Researcher: A lone glutamate is the only acidic residue in this largely helical site on our target, an amino acid decarboxylase.

The target sequence is: MTKQSFQSTVTALGFTITLEAEFIGPDLAIKIFGGDHPHIGTVCFVDQTGDIQDRPFPSHDNRLHKDGILAKQILTIIKDNLPGLCVVLAGVHVDQISQRQLAMTSEMTQQLGQRLHRWLSQVEVNWSQPKYYGANEQPKKE

The starting minibinder, 76 residues long, is: STEEDREEADRGISAVQEELVDKLESGSLTADDLKRMIAFAERMVKKVADDPLAKTTANRITFKLLFLLALVEDHQ

Modeller: Every structure here is predicted, and every verdict on binding is inferred from those structures, not measured. The binder meets the site mainly through its third helix. Each candidate is made from the template, the best design so far, and compared with it.

Researcher: What does Arg60Asp do in that helix?

Modeller: Binder Arg60 forms a salt bridge with that target glutamate, Glu107, and rests against Gln110. The replacement is predicted to weaken binding, so it is dropped. No reliable bound arrangement emerges, perhaps because aspartate and Glu107 repel each other.

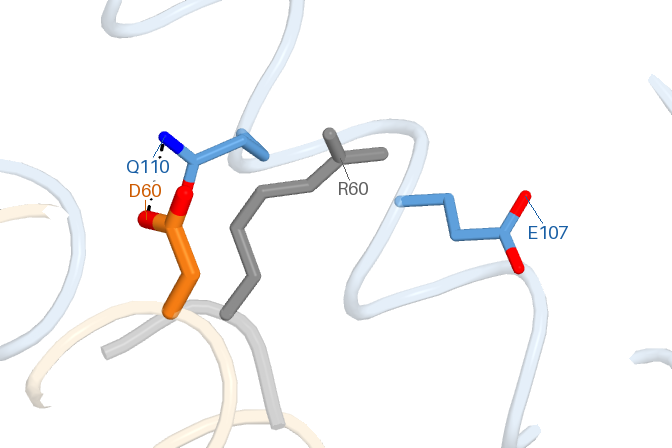
Arg60Asp near target Glu107 and Gln110, with the old side chain gray, the new one orange and target residues blue. Dashes in these pictures mark polar contacts in a single prediction; only those that persist from model to model count as bonds in the text.

Researcher: And Phe67Asp?

Modeller: Binder Phe67 lies among target Ile69, Leu70, Leu102, Thr105 and Ser106. This candidate is inferior by the score and cannot be placed with confidence. Burying a charge in that mostly nonpolar patch is probably costly.

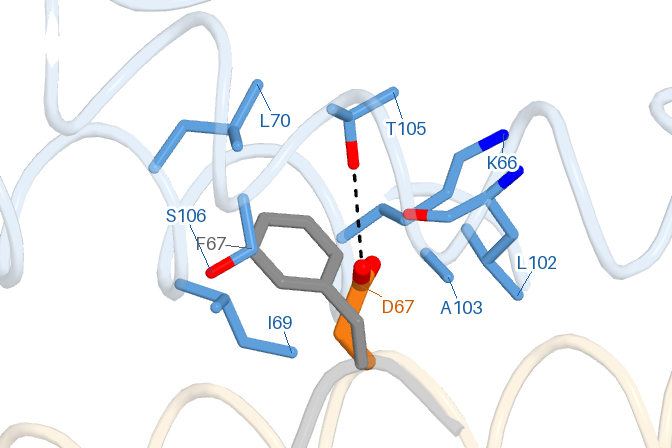
Phe67Asp among target Ile69, Leu70, Leu102, Thr105 and Ser106.

Researcher: What about Leu71Phe, one helical turn along?

Modeller: Binder Leu71 touches target Gln99 and Leu102. The candidate is expected to be a much stronger binder and becomes the template. Phe71 keeps Leu102 and trades Gln99 for target Lys66 and Ile97, suggesting that the ring fills the space better. Binder Leu24, Lys64 and Leu68 also gain packing against target Gln99, Ser106 and Leu102, respectively, while binder Phe67 leaves Ser106.

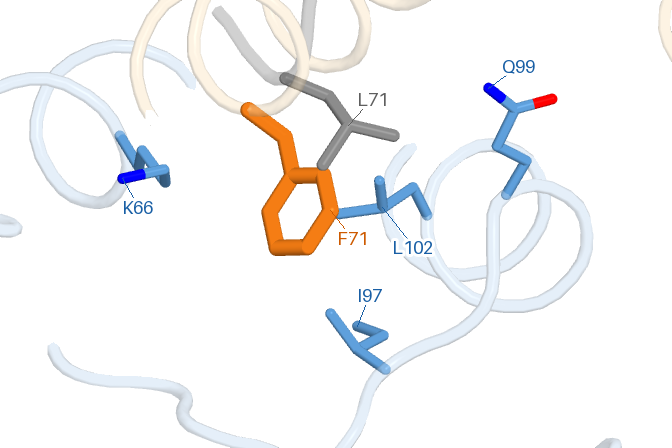
Leu71Phe with target Lys66, Ile97, Gln99 and Leu102.

Researcher: How does Arg60Tyr fare?

Modeller: The arginine still pairs with target Glu107 and touches Gln110. The candidate is about level by the score, so the template stays. Tyr60 lies against both residues, and its packing may offset the lost salt bridge. Binder Ala70 gains contact with target His65, while binder Lys64 loses its packing against Glu107.

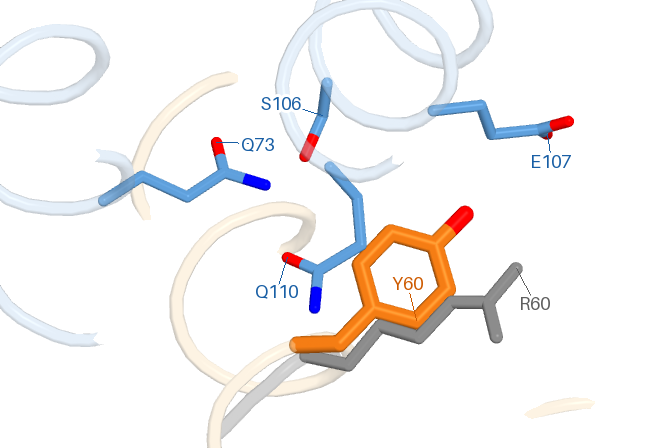
Arg60Tyr with target Gln73, Ser106, Glu107 and Gln110.

Researcher: What happens with Leu29Phe + Phe63Gln?

Modeller: Binder Leu29, in a loop, only grazes target Gln99, while Phe63 in the third helix covers target Lys72, Gln73 and Thr76. The pair is predicted to weaken binding greatly and yields no dependable complex. Losing the ring at 63 is a plausible cause, but the two effects cannot be separated.

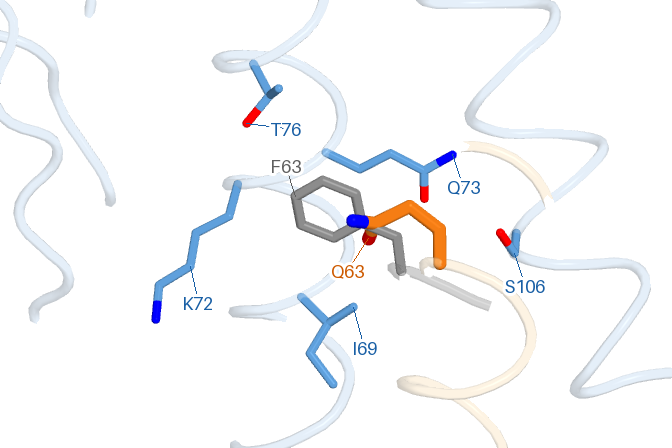
Phe63Gln with target Ile69, Lys72, Gln73 and Thr76.

Researcher: And Phe63Tyr alone?

Modeller: That adds a hydroxyl to the ring lying on target Lys72, Gln73 and Thr76. A weaker binder is expected. Tyr63 keeps those contacts and hydrogen-bonds to Thr76, and binder Ala70 meets target His65. The contacts don't explain the decline, though a hydrogen bond may not repay the cost of stripping water from a hydroxyl.

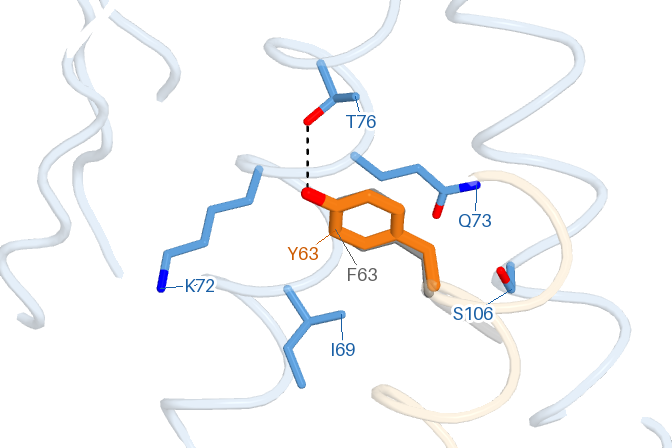
Phe63Tyr with target Ile69, Lys72, Gln73 and Thr76.

Researcher: What does Leu66Phe change?

Modeller: Binder Leu66, also in the third helix, leans on target Ile69. By the score, the replacement is inferior. The ring still reaches only Ile69, so it seems to add bulk without finding a new partner.

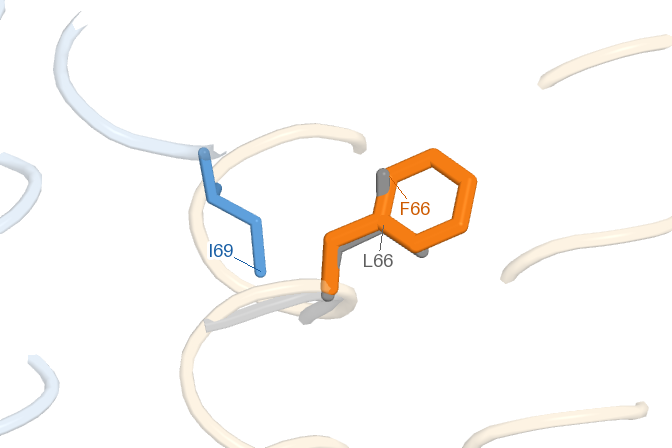
Leu66Phe beside target Ile69.

Researcher: How about Phe71Trp?

Modeller: Binder Phe71 sits against target Lys66, Ile97 and Leu102. Tryptophan is predicted to weaken binding, so phenylalanine stays. The larger ring exchanges Ile97 for target Gln99, and binder Leu68 comes off Leu102. It may be too big to settle in the same way.

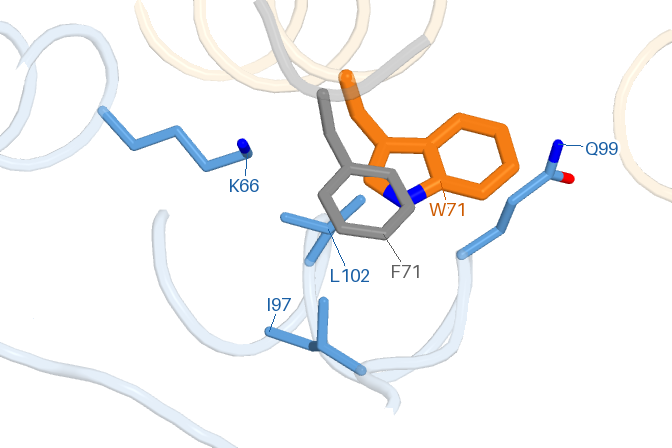
Phe71Trp with target Lys66, Ile97, Gln99 and Leu102.

Researcher: What comes of Lys64Trp?

Modeller: From the third helix, binder Lys64 contacts target Ala103, Ser106 and Glu107, with a backbone hydrogen bond to Ser106 and a salt bridge to Glu107. The candidate is far inferior by the score. Trp64 retains only Ala103, and binder Phe67 gains Ser106 but loses target Leu102. A rigid, neutral ring apparently cannot stand in for lysine's flexible chain and charged tip.

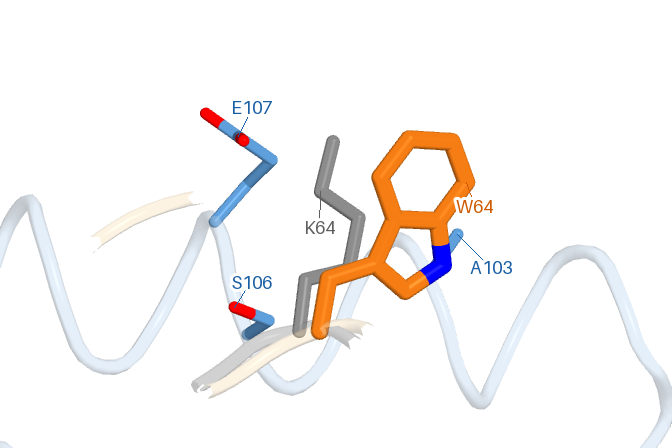
Lys64Trp with target Ala103, Ser106 and Glu107.

Researcher: And Leu66Met + Ala70Asp?

Modeller: Binder Leu66 touches target Ile69, and Ala70, a turn along, just brushes target His65, Lys66 and Ile69. This is expected to be a much weaker binder. Met66 keeps Ile69 and Asp70 hydrogen-bonds to His65, but target Lys66 loses its contact with binder Phe71 and its salt bridge with binder Asp74. Binder Leu68 also leaves target Leu102. The aspartate may disturb this area, though methionine could contribute.

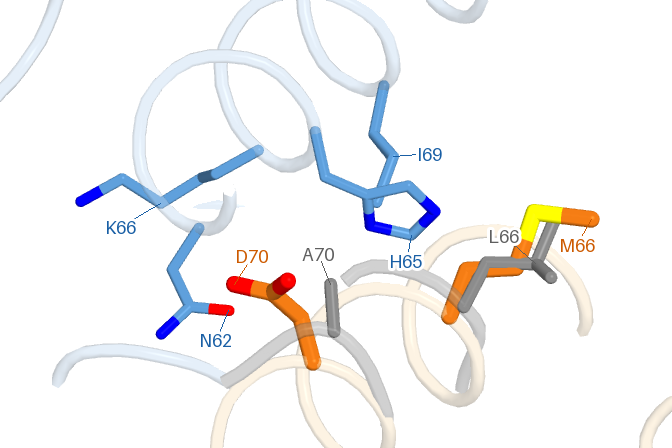
Leu66Met + Ala70Asp with target Asn62, His65, Lys66 and Ile69.

Researcher: What about Glu25Tyr + Lys64His?

Modeller: Binder Glu25, in the first helix, scarcely reaches target Arg100, while Lys64 engages target Ala103, Ser106 and Glu107. Together the replacements are predicted to weaken binding sharply, and the binder's placement becomes uncertain. Shorter, mostly neutral histidine probably cannot keep the salt bridge, but the tyrosine may matter too.

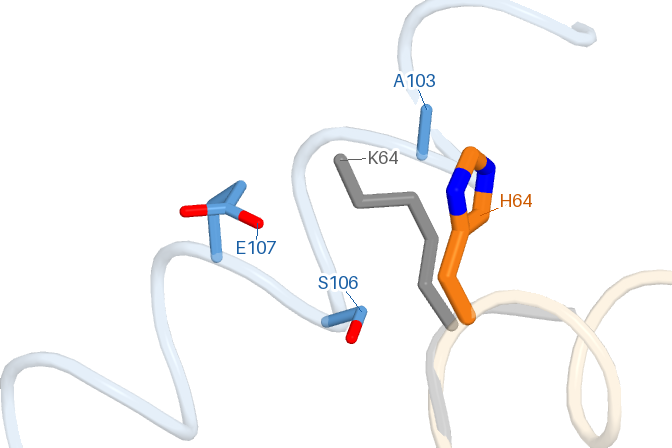
Lys64His with target Ala103, Ser106 and Glu107.

Researcher: How does Glu25Ile do by itself?

Modeller: It removes the glutamate that skims target Arg100. The result is inferior by the score. Ile25 finds no lasting target contact, and binder Phe71 loses target Lys66. A loose attraction between glutamate and arginine may have been useful.

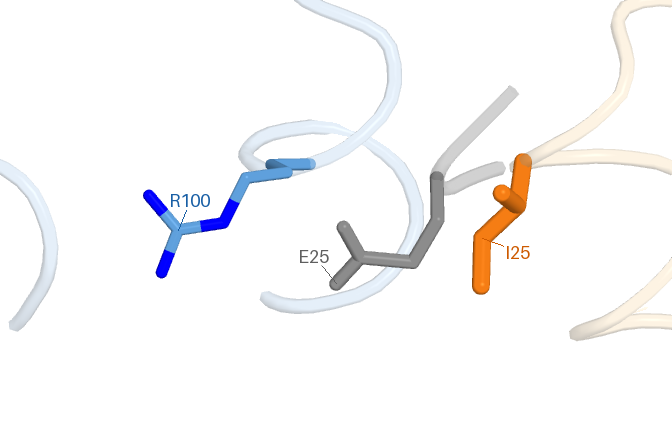
Glu25Ile near target Arg100.

Researcher: And Leu68Thr, in the third helix?

Modeller: Binder Leu68 rests on target Leu102. The candidate is expected to be a weaker binder. Thr68 hardly reaches that leucine, so the shorter, more polar side chain likely gives up hydrophobic packing.

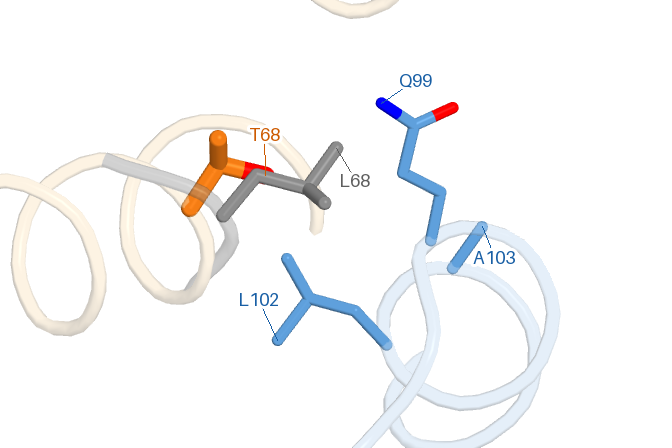
Leu68Thr with target Gln99, Leu102 and Ala103.

Researcher: What does Phe67Asp do now that the template carries Phe71?

Modeller: Here binder Phe67 contacts target Lys66, Ile69, Leu70, Leu102 and Thr105. By the score, the candidate is far inferior. Again there is no trustworthy complex, presumably because a small charged group cannot replace a buried ring.

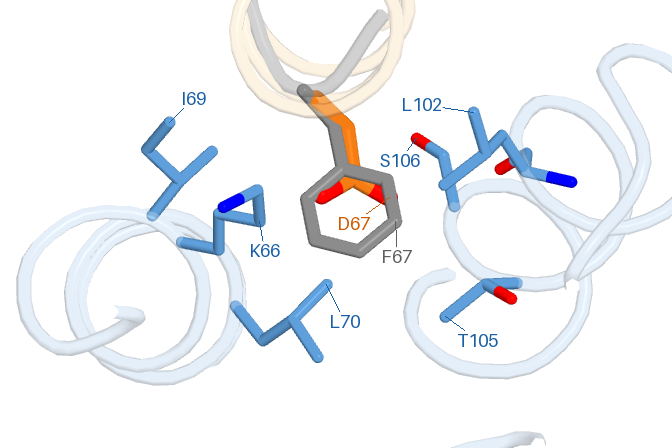
Phe67Asp laid onto the earlier design's pose, with target Lys66, Ile69, Leu70, Leu102 and Thr105.

Researcher: And Phe67Tyr?

Modeller: The old ring has those same neighbours, including target Ile69, Leu70 and Leu102. This replacement is predicted to strengthen binding, and it joins Phe71 in the template. Tyr67 touches the same residues, so the contacts don't explain the gain. The hydroxyl may suit the patch's polar edge while the ring preserves the packing.

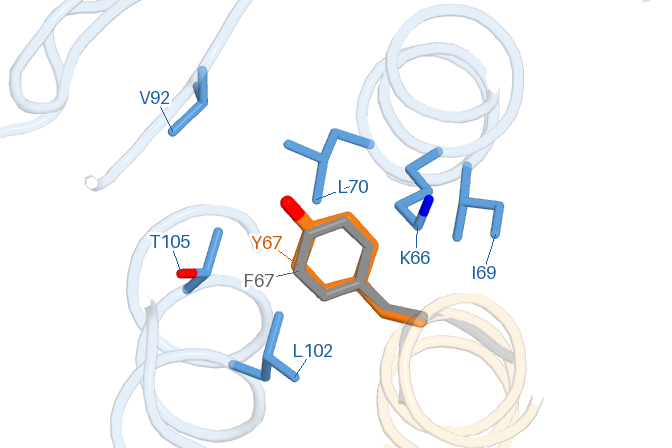
Phe67Tyr with target Lys66, Ile69, Leu70, Val92, Leu102 and Thr105.

Researcher: What happens with Leu24Asn + Leu68Asp?

Modeller: Binder Leu24, in the first helix, meets target Gln99, and Leu68 now touches target Gln99 and Leu102. A weaker binder is expected, so both leucines stay. Asn24 hydrogen-bonds to Gln99, but Asp68 only grazes Leu102, and binder Lys64 loses its backbone hydrogen bond to target Ser106. Lost packing at 68 would fit the threonine result, although neither replacement is isolated here.

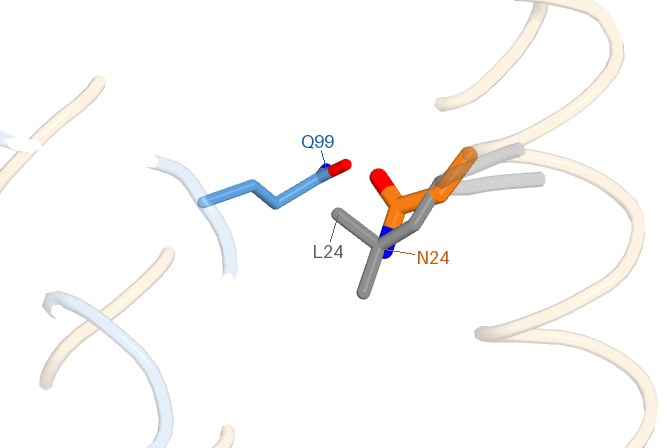
Leu24Asn beside target Gln99, with the old binder laid onto the new pose.

Researcher: How does Arg60Leu compare?

Modeller: Binder Arg60 has its salt bridge to target Glu107 and its contact with Gln110. Leucine is inferior by the score. It touches target Gln73, Ile77 and Gln110, with a backbone hydrogen bond to Gln110, and binder Phe63 and Leu68 gain target Ile69 and Ala103, respectively. However, binder Lys64 loses its bond to target Ser106, and binder Leu66 leaves Ile69. Unlike tyrosine, leucine abandons Glu107, which may explain the difference.

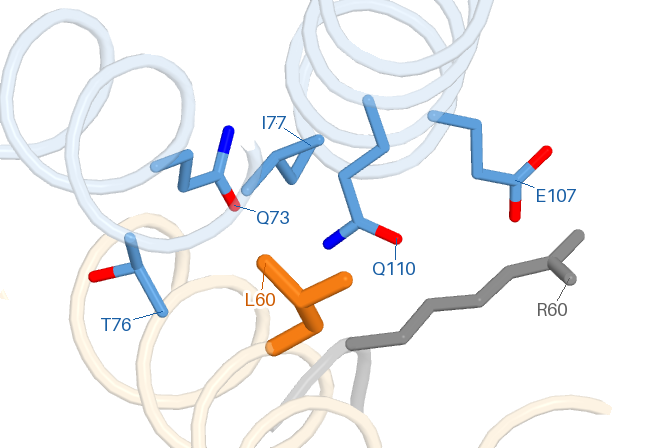
Arg60Leu with target Gln73, Ile77, Glu107 and Gln110.

Researcher: What about Leu24Met + His75Asn?

Modeller: Binder Leu24 touches target Gln99, while His75, at the end of the third helix, has no consistent target partner. The candidate is expected to be a stronger binder and becomes the template. Met24 keeps Gln99 and adds target Ala103, whereas Asn75 remains unengaged. Methionine's longer reach is a plausible reason, but neither replacement can take sole credit.

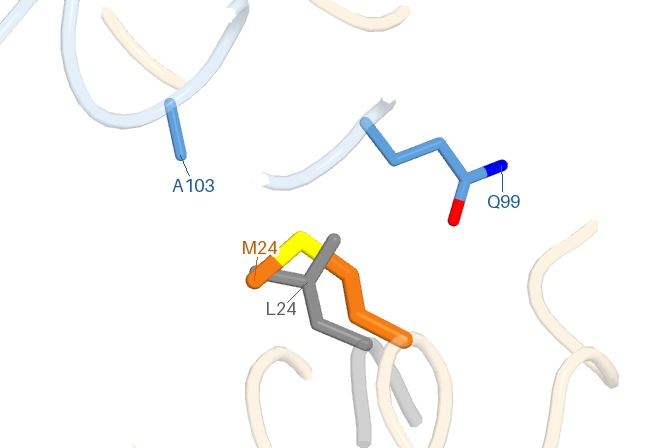
Leu24Met with target Gln99 and Ala103.

Researcher: Which design is best overall?

Modeller: That one, carrying Leu24Met + Phe67Tyr + Leu71Phe + His75Asn. It is far superior to the start by the score, and its interface is predicted with confidence.

Its sequence is: STEEDREEADRGISAVQEELVDKMESGSLTADDLKRMIAFAERMVKKVADDPLAKTTANRITFKLLYLLAFVEDNQ

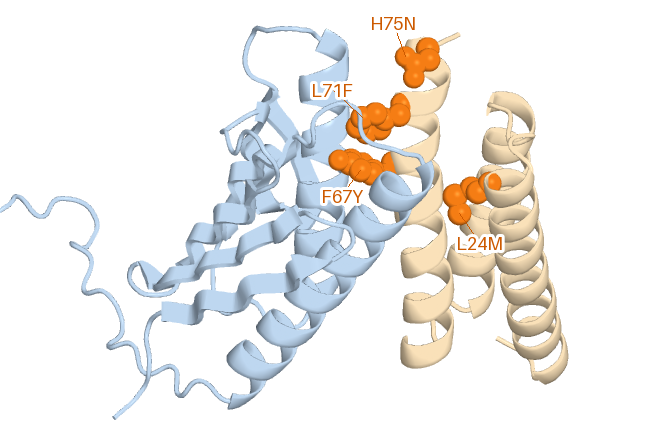
The final complex, with the target pale blue, the binder pale orange and side chains that differ from the start as orange spheres.

Researcher: So what does this target want from a binder?

Modeller: The predictions favor a row of aromatic rings along the binder's third helix: phenylalanine at 63 over target Lys72, Gln73 and Thr76, tyrosine at 67 among target Ile69, Leu70 and Leu102, and phenylalanine at 71 reaching target Lys66 and Ile97. Leucines at 66 and 68 and a small alanine at 70 flank that row. Methionine at 24 adds contact from the first helix, though it appears only together with Asn75.

Around this core they favor complementary charges, with binder Lys64 and Arg60 facing target Glu107 and binder Asp74 facing target Lys66. Tyrosine does about as well at 60, and glutamate is preferred to isoleucine at 25.

They disfavor aspartate at 60 or 67, leucine at 60, tyrosine at 63, tryptophan at 64 or 71, phenylalanine at 66 and short polar residues at 68. A new hydrogen bond is no guarantee of stronger predicted binding, especially when existing packing or salt bridges are lost along the way.